User: Here are a bacterial DUF370 domain-containing protein and a nanobody designed against it.

Target: MPAPAVLNVGFYNFVMTDKIVALCSSESAPMRRLVQNLRKEGAVIDATQGRRTKSIIFTSGSQIVLSAISQETLAKRLAAQDGGIGPSTVELEAAEDEMEADEE

Starting nanobody: EVQLLESGGGLVQPGGSLRLSCAASGRISNVLAMAWFRQAPGKERELVSEIIKGRYIFYADSVKGRFTISRDNSKNTLYLQMNSLKPEDTAVYYCNALIYIDLSHYEYWGQGTLVTVSS

Computed backbone of the complex, before any changes:
Amino acid sequence: MPAPAVLNVGFYNFVMTDKIVALCSSESAPMRRLVQNLRKEGAVIDATQGRRTKSIIFTSGSQIVLSAISQETLAKRLAAQDGGIGPSTVELEAAEDEMEADEE
Amino acid sequence: EVQLLESGGGLVQPGGSLRLSCAASGRISNVLAMAWFRQAPGKERELVSEIIKGRYIFYADSVKGRFTISRDNSKNTLYLQMNSLKPEDTAVYYCNALIYIDLSHYEYWGQGTLVTVSS
């Protein structure tokens, strides 16, 4: 019950928490193949803004969401009451560090 | 733990049909995808068909229109209906599942079932 209503998945893109089925790492061959196939169906929401995909969010709806934030960091945001929306120095710094680390 | 067991392989003439089955047992919740792969002698294993999220179905170009993948959720069984079989379909066919458990995903493989298409 105390889960936040939305999850910040990067660059202020938000996913409704009650629609999340799975948070998965993007680093496996079966995940890469799955994403490639779903792109052919238009079933991918890309929230990476061109940065390296680190996680895949499976929703109860028709689409998946790609994020440049790791599944570990997203899980921490789900445990927090604000889902990464409000001021949390530790979570804001972690999200900014991950985005900066993905930039060249 | 999840186990996958294929059946239904065998010897068939060109133009014939076979139906492969893959029975899944164990903790089968949050199945992200299930698929059939095949490996012919001297070739790399290749994707034949895949069901993603129980709704998106994909086929390799070489089998499109001849093979039909389906899943019976009540029996946790994946099927591959193979029609108009050709000698180049000769291979060991493997069942594959990608399953989400406890914030992780895991890939499982069956042992394979041999399909031989020859006159």

How does the nanobody sit?

Model: Every structure and outcome here is computed, and none is measured. Numbering runs sequentially along each chain, not by an antibody scheme.

The nanobody's CDR2 lies against the target's helical residues L34, N37, L38 and E41 and reaches its strand residues F58 and S62. L32 in CDR1 also meets target F58. CDR3 covers the target's A22–S25 strand and nearby S28, P30 and M31. Both chains have an F58, so I specify which is meant. This design is the current lead.

User: What does K53I+H105E do?

Model: In CDR2, K53 rests on target F58 and hydrogen-bonds to the backbone of T59 and G61. In CDR3, H105 touches target C24, S25 and M31 and bonds to S28. Predicted affinity falls. The pose shifts, I53 keeps only target F58, and E105 bonds to the target's S25 backbone. The binder's E50 also loses its bond to target N37, so the cost may be spread across the interface.

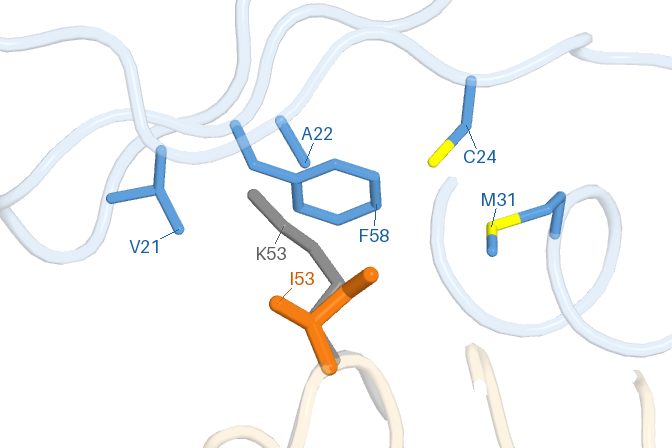
K53I near target F58 and M31, with the old binder overlaid on the new pose; close-ups show old side chains gray, new ones orange and target residues blue. Throughout, dashed lines are the polar contacts of just the one model drawn; the text counts only contacts that most of the models share.

User: And E50D+I52V?

Model: Both are in CDR2, where E50 hydrogen-bonds to target N37 and I52 lies against target L34 and L38. The candidate is a far poorer predicted binder, with no reliable placement. Each mutation removes one carbon, so the side chains may no longer reach the helix.

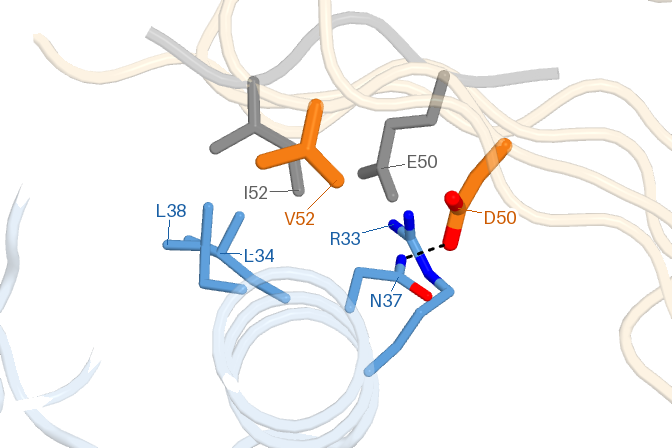
E50D and I52V with target R33, L34, N37 and L38.

User: What about L32T+Y56R?

Model: L32 touches target F58. Y56, in CDR2, spans target L38, E41 and A43 and bonds to the S62 backbone. Predicted affinity falls sharply, and no convincing complex emerges. Both replacements are more polar, which could spoil hydrophobic packing, but their effects cannot be separated.

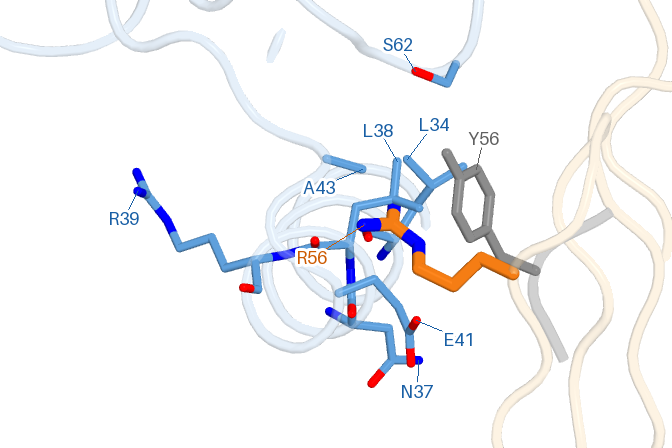
Y56R overlaid on the earlier pose, near target L38, E41, A43 and S62.

User: How does K53L+H105S fare?

Model: K53 supplies bonds to the target's T59 and G61 backbone, and H105 one to target S28. The candidate scores about level with the current lead, which stays. L53 lies against target F58 and S62, while S105 only grazes C24 and M31. The lost bonds seem dispensable, or leucine's packing offsets them.

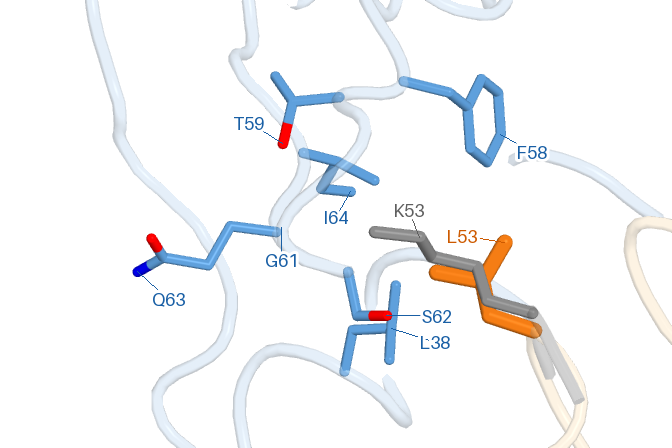
K53L with target F58, T59, G61 and S62.

User: What happens with K53R+Y56I?

Model: K53 sits on target F58, and Y56 covers target L38, E41 and A43. Predicted affinity is essentially unchanged, so neither mutation is kept. R53 touches target V21 and F58 and retains the T59 backbone bond. I56 meets target L38, E41 and S62, suggesting that a ring is not essential if that patch stays covered.

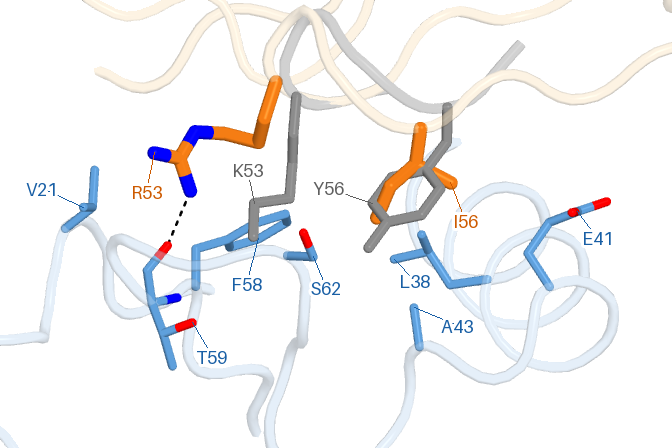
K53R and Y56I with target V21, L38, E41, F58 and S62.

User: And K53L+H105E?

Model: Again, K53 touches target F58, T59 and G61, and H105 touches target C24, S25, S28 and M31. This candidate is expected to be a weaker binder. L53 meets only target F58, and E105 only bonds to S28. Since K53L+H105S holds level, the comparison points to glutamate at 105, perhaps because a charge beside nonpolar C24 and M31 is costly.

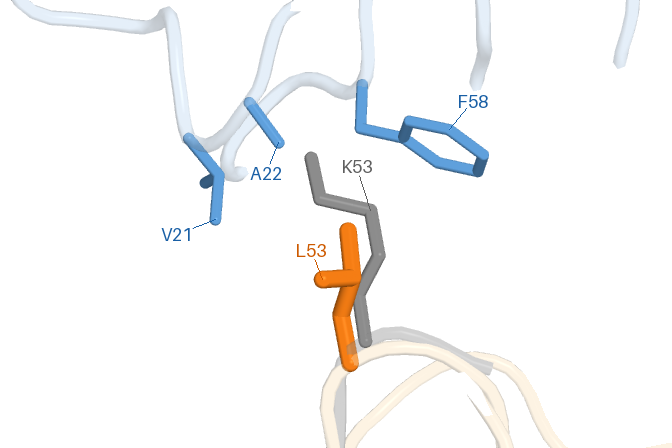
K53L near target V21, A22 and F58, with the old binder overlaid on the new pose.

User: What about F58L+Y100V?

Model: The binder's F58, in CDR2, rests on target N37 and E41. Y100, in CDR3, lies along target A22, L23 and C24 and bonds to the L23 backbone. Predicted affinity is lower. L58 keeps both partners, but V100 reaches only C24, so reduced coverage of the strand is the likelier cause.

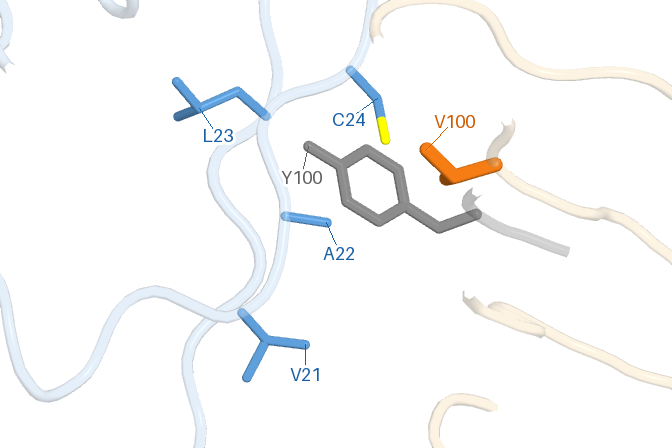
Y100V with the target strand from V21 to C24.

User: What does Y56L+Y100F do?

Model: Each tyrosine packs and hydrogen-bonds, Y56 around target L38 and S62, and Y100 around target L23. The candidate scores far below the current lead, and its position on the target is uncertain. Both hydroxyls are gone, along with one ring, which may weaken two anchors at once.

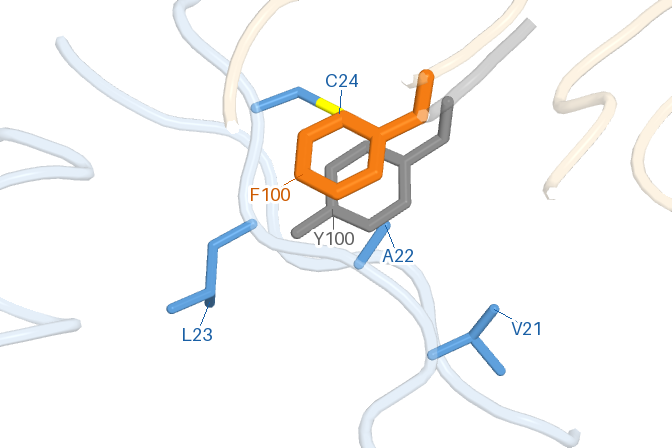
Y100F with target V21, A22, L23 and C24.

User: And L32Y+R55N?

Model: L32 contacts target F58, and R55, in CDR2, leans on target S62. Predicted affinity drops steeply, leaving no dependable pose. Tyrosine may crowd the space leucine occupies, though the shorter side chain at 55 could also contribute.

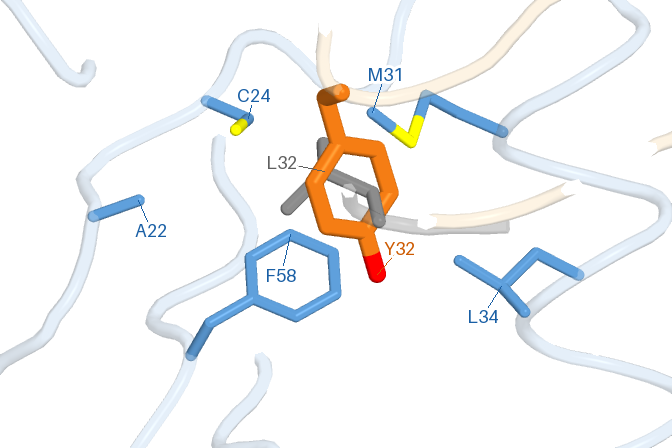
L32Y with target A22, C24, M31, L34 and F58.

User: How about I28T+S104D?

Model: Neither I28 in CDR1 nor S104 in CDR3 has a steady partner on the target. Predicted affinity rises, and the current lead now carries both mutations. D104 hydrogen-bonds to the target's S25 backbone and to Q71, while T28 still makes no lasting contact. Aspartate, a good hydrogen-bond acceptor, probably explains the gain, although it is not tested alone.

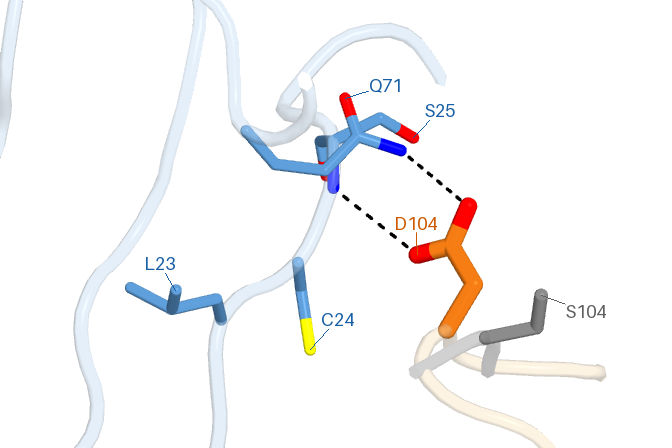
S104D with target L23, C24, S25 and Q71.

User: What happens with I52L+Y56H?

Model: I52 touches target L34 and L38, and Y56 touches target L38, E41, A43 and S62. The result is a poorer predicted binder. L52 keeps its partners, and H56 loses only A43. However, the binder's K53 lets go of target F58 and T59, and its R55 leaves S62, so the altered shapes may unsettle neighbors in CDR2.

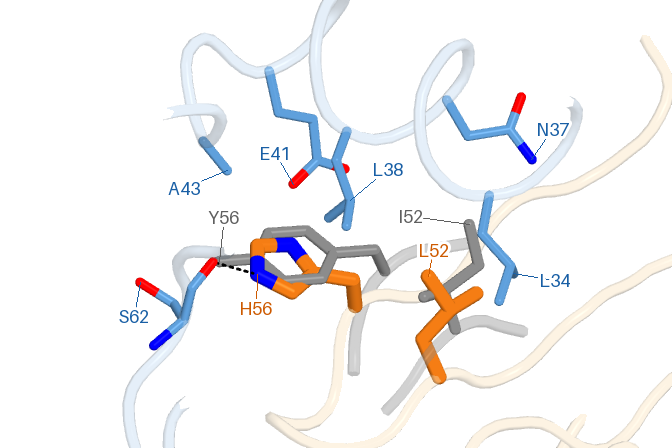
I52L and Y56H with target L34, L38, E41, A43 and S62.

User: And L32I+Y100R?

Model: L32 meets target F58, and Y100 covers target A22 through C24. The candidate is expected to be a much weaker binder, and no trustworthy pose is found. Arginine brings charge to a largely nonpolar stretch, and isoleucine branches closer to the backbone than leucine. Either could disturb the fit.

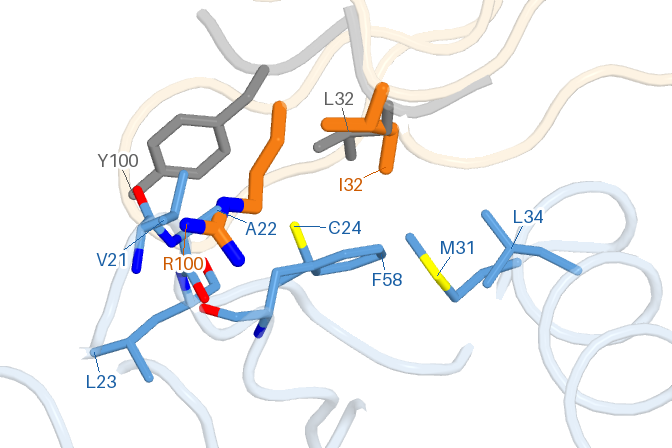
L32I and Y100R overlaid on the earlier pose, near target A22, L23, C24 and F58.

User: What does N30V+K53M do?

Model: N30, in CDR1, just brushes target V21. K53 touches target F58 and bonds to the T59 and G61 backbone. Predicted affinity is higher, and both mutations join the current lead. V30 settles against target V21, and M53 reaches F58, S62 and I64. The binder's L103 also gains target L23 and A75. Nonpolar side chains plausibly suit these hydrophobic partners, though neither mutation can take the credit alone.

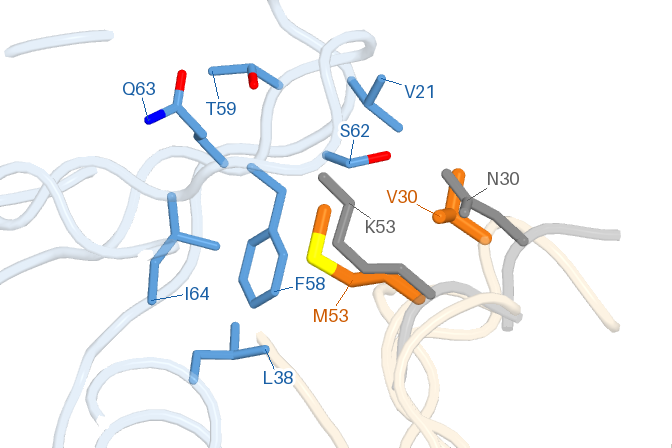
N30V and K53M with target V21, F58, S62 and I64.

User: What about L32Q+Y100F?

Model: L32 sits against target F58, while Y100 lines target A22 through C24 and bonds to the L23 backbone. Predicted affinity is far lower. The pose moves, Q32 meets target S28 and M31 instead, and F100 has no stable contact. Both candidates with Y100F fare badly, hinting that the hydroxyl matters, but every replacement of L32 also comes with a large loss.

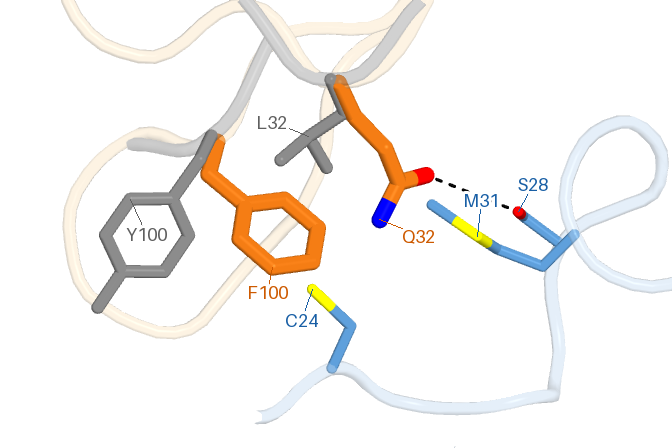
L32Q and Y100F near target C24, S28 and M31, with the old binder overlaid on the new pose.

User: How does M53L+D104S fare?

Model: M53 contacts target F58, S62 and I64, and D104 hydrogen-bonds to target S25. The candidate scores well below the current lead. L53 misses I64, S104 loses its hold, and the binder's L103 comes away from target L23 and A75. Leucine at 53 is tolerated in K53L+H105S, so D104 may be the greater loss, perhaps because it steadies CDR3.

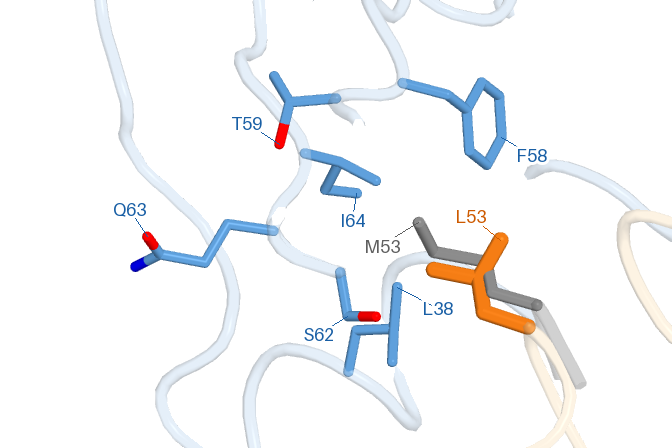
M53L with target L38, F58, S62 and I64.

User: And Y56Q+L103I?

Model: Y56 covers target L38, E41, A43 and S62. L103, in CDR3, touches target L23 and A75, and its backbone bonds to Q71. This is a much poorer predicted binder. Q56 retains only L38, I103 hardly reaches L23, and the binder's D104 loses its bond to target S25. Both loops appear to loosen together.

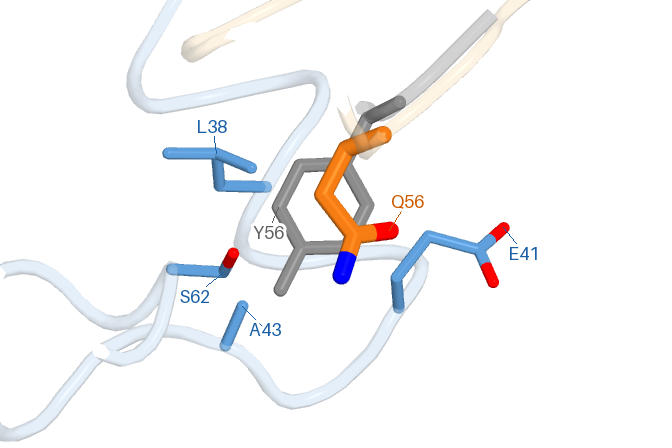
Y56Q with target L38, E41, A43 and S62.

User: What happens with Y56L+Y100V?

Model: Y56 spans target L38, E41, A43 and S62, and Y100 runs along target A22 through C24. Predicted affinity falls. L56 touches only S62 and V100 only C24, and both hydrogen bonds to the target backbone disappear. These smaller side chains probably cover too little surface.

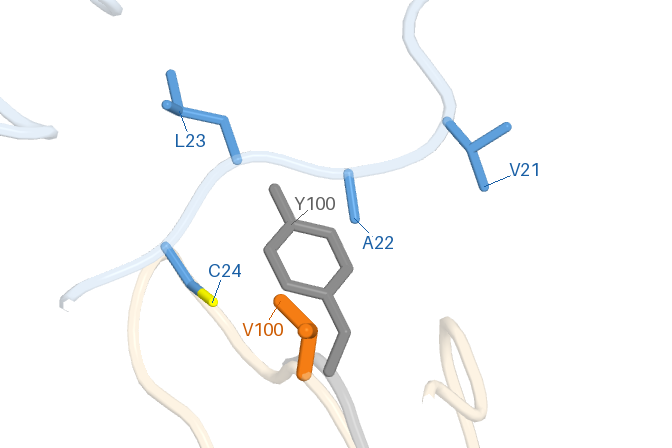
Y100V beside target V21, A22, L23 and C24.

User: What about L103T+E107W?

Model: L103 lies against target L23 and A75, and E107, also in CDR3, rests on target P30. The candidate is expected to be a weaker binder. T103 keeps the backbone bond to target Q71 but loses the packing. W107 adds target M31, yet the binder's L98 leaves P30. The added bulk apparently fails to repay those losses.

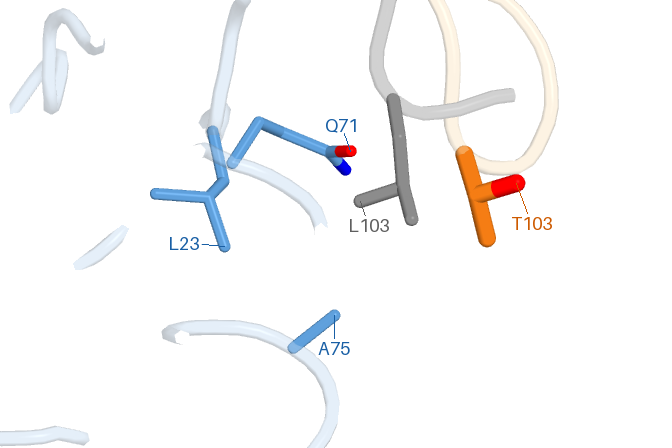
L103T with target L23, Q71 and A75.

User: Which design comes out best, and what does this target want?

Model: The best carries I28T+N30V+K53M+S104D. Its predicted affinity is far higher than the starting design's, and its interface is modelled with confidence.

Final nanobody: EVQLLESGGGLVQPGGSLRLSCAASGRTSVVLAMAWFRQAPGKERELVSEIIMGRYIFYADSVKGRFTISRDNSKNTLYLQMNSLKPEDTAVYYCNALIYIDLDHYEYWGQGTLVTVSS

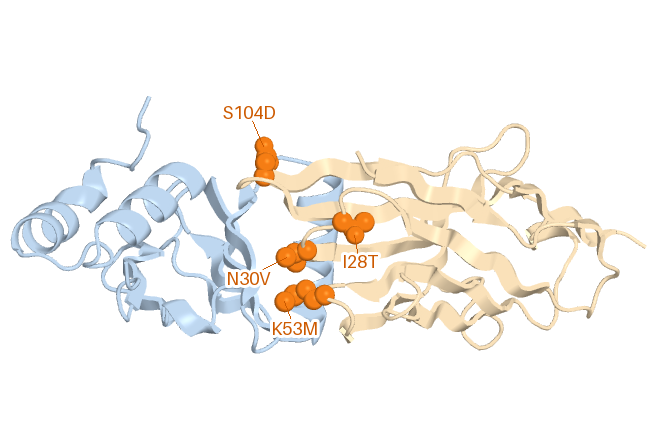
The whole final complex, with the target pale blue, the binder pale orange and side chains that differ from the start as orange spheres.

The predictions favor broad nonpolar coverage with a few well-placed hydrogen bonds. Mutations come in pairs, so preferences at single positions remain inferences.

Against the target's L34–E41 helix, they favor a binder with E50 long enough to reach R33 and N37, I52 on L34 and L38, and Y56 spreading from L38 to S62, although isoleucine is tolerated at 56 alongside K53R. On the hydrophobic surface of target V21, F58 and I64, they favor the binder's V30, L32 and long, flexible M53.

In CDR3, they favor Y100 along target A22 through C24, L103 against target L23 and A75, and a hydrogen-bond acceptor such as D104 near target S25. T28 is carried along with no evident role.

The predictions argue against replacing the binder's L32 or Y100, shortening E50 and I52 together, putting glutamate at 105, or giving up the packing at 56 and 103. Even conservative swaps accompany large predicted losses, so shape and reach appear to matter as much as chemical class.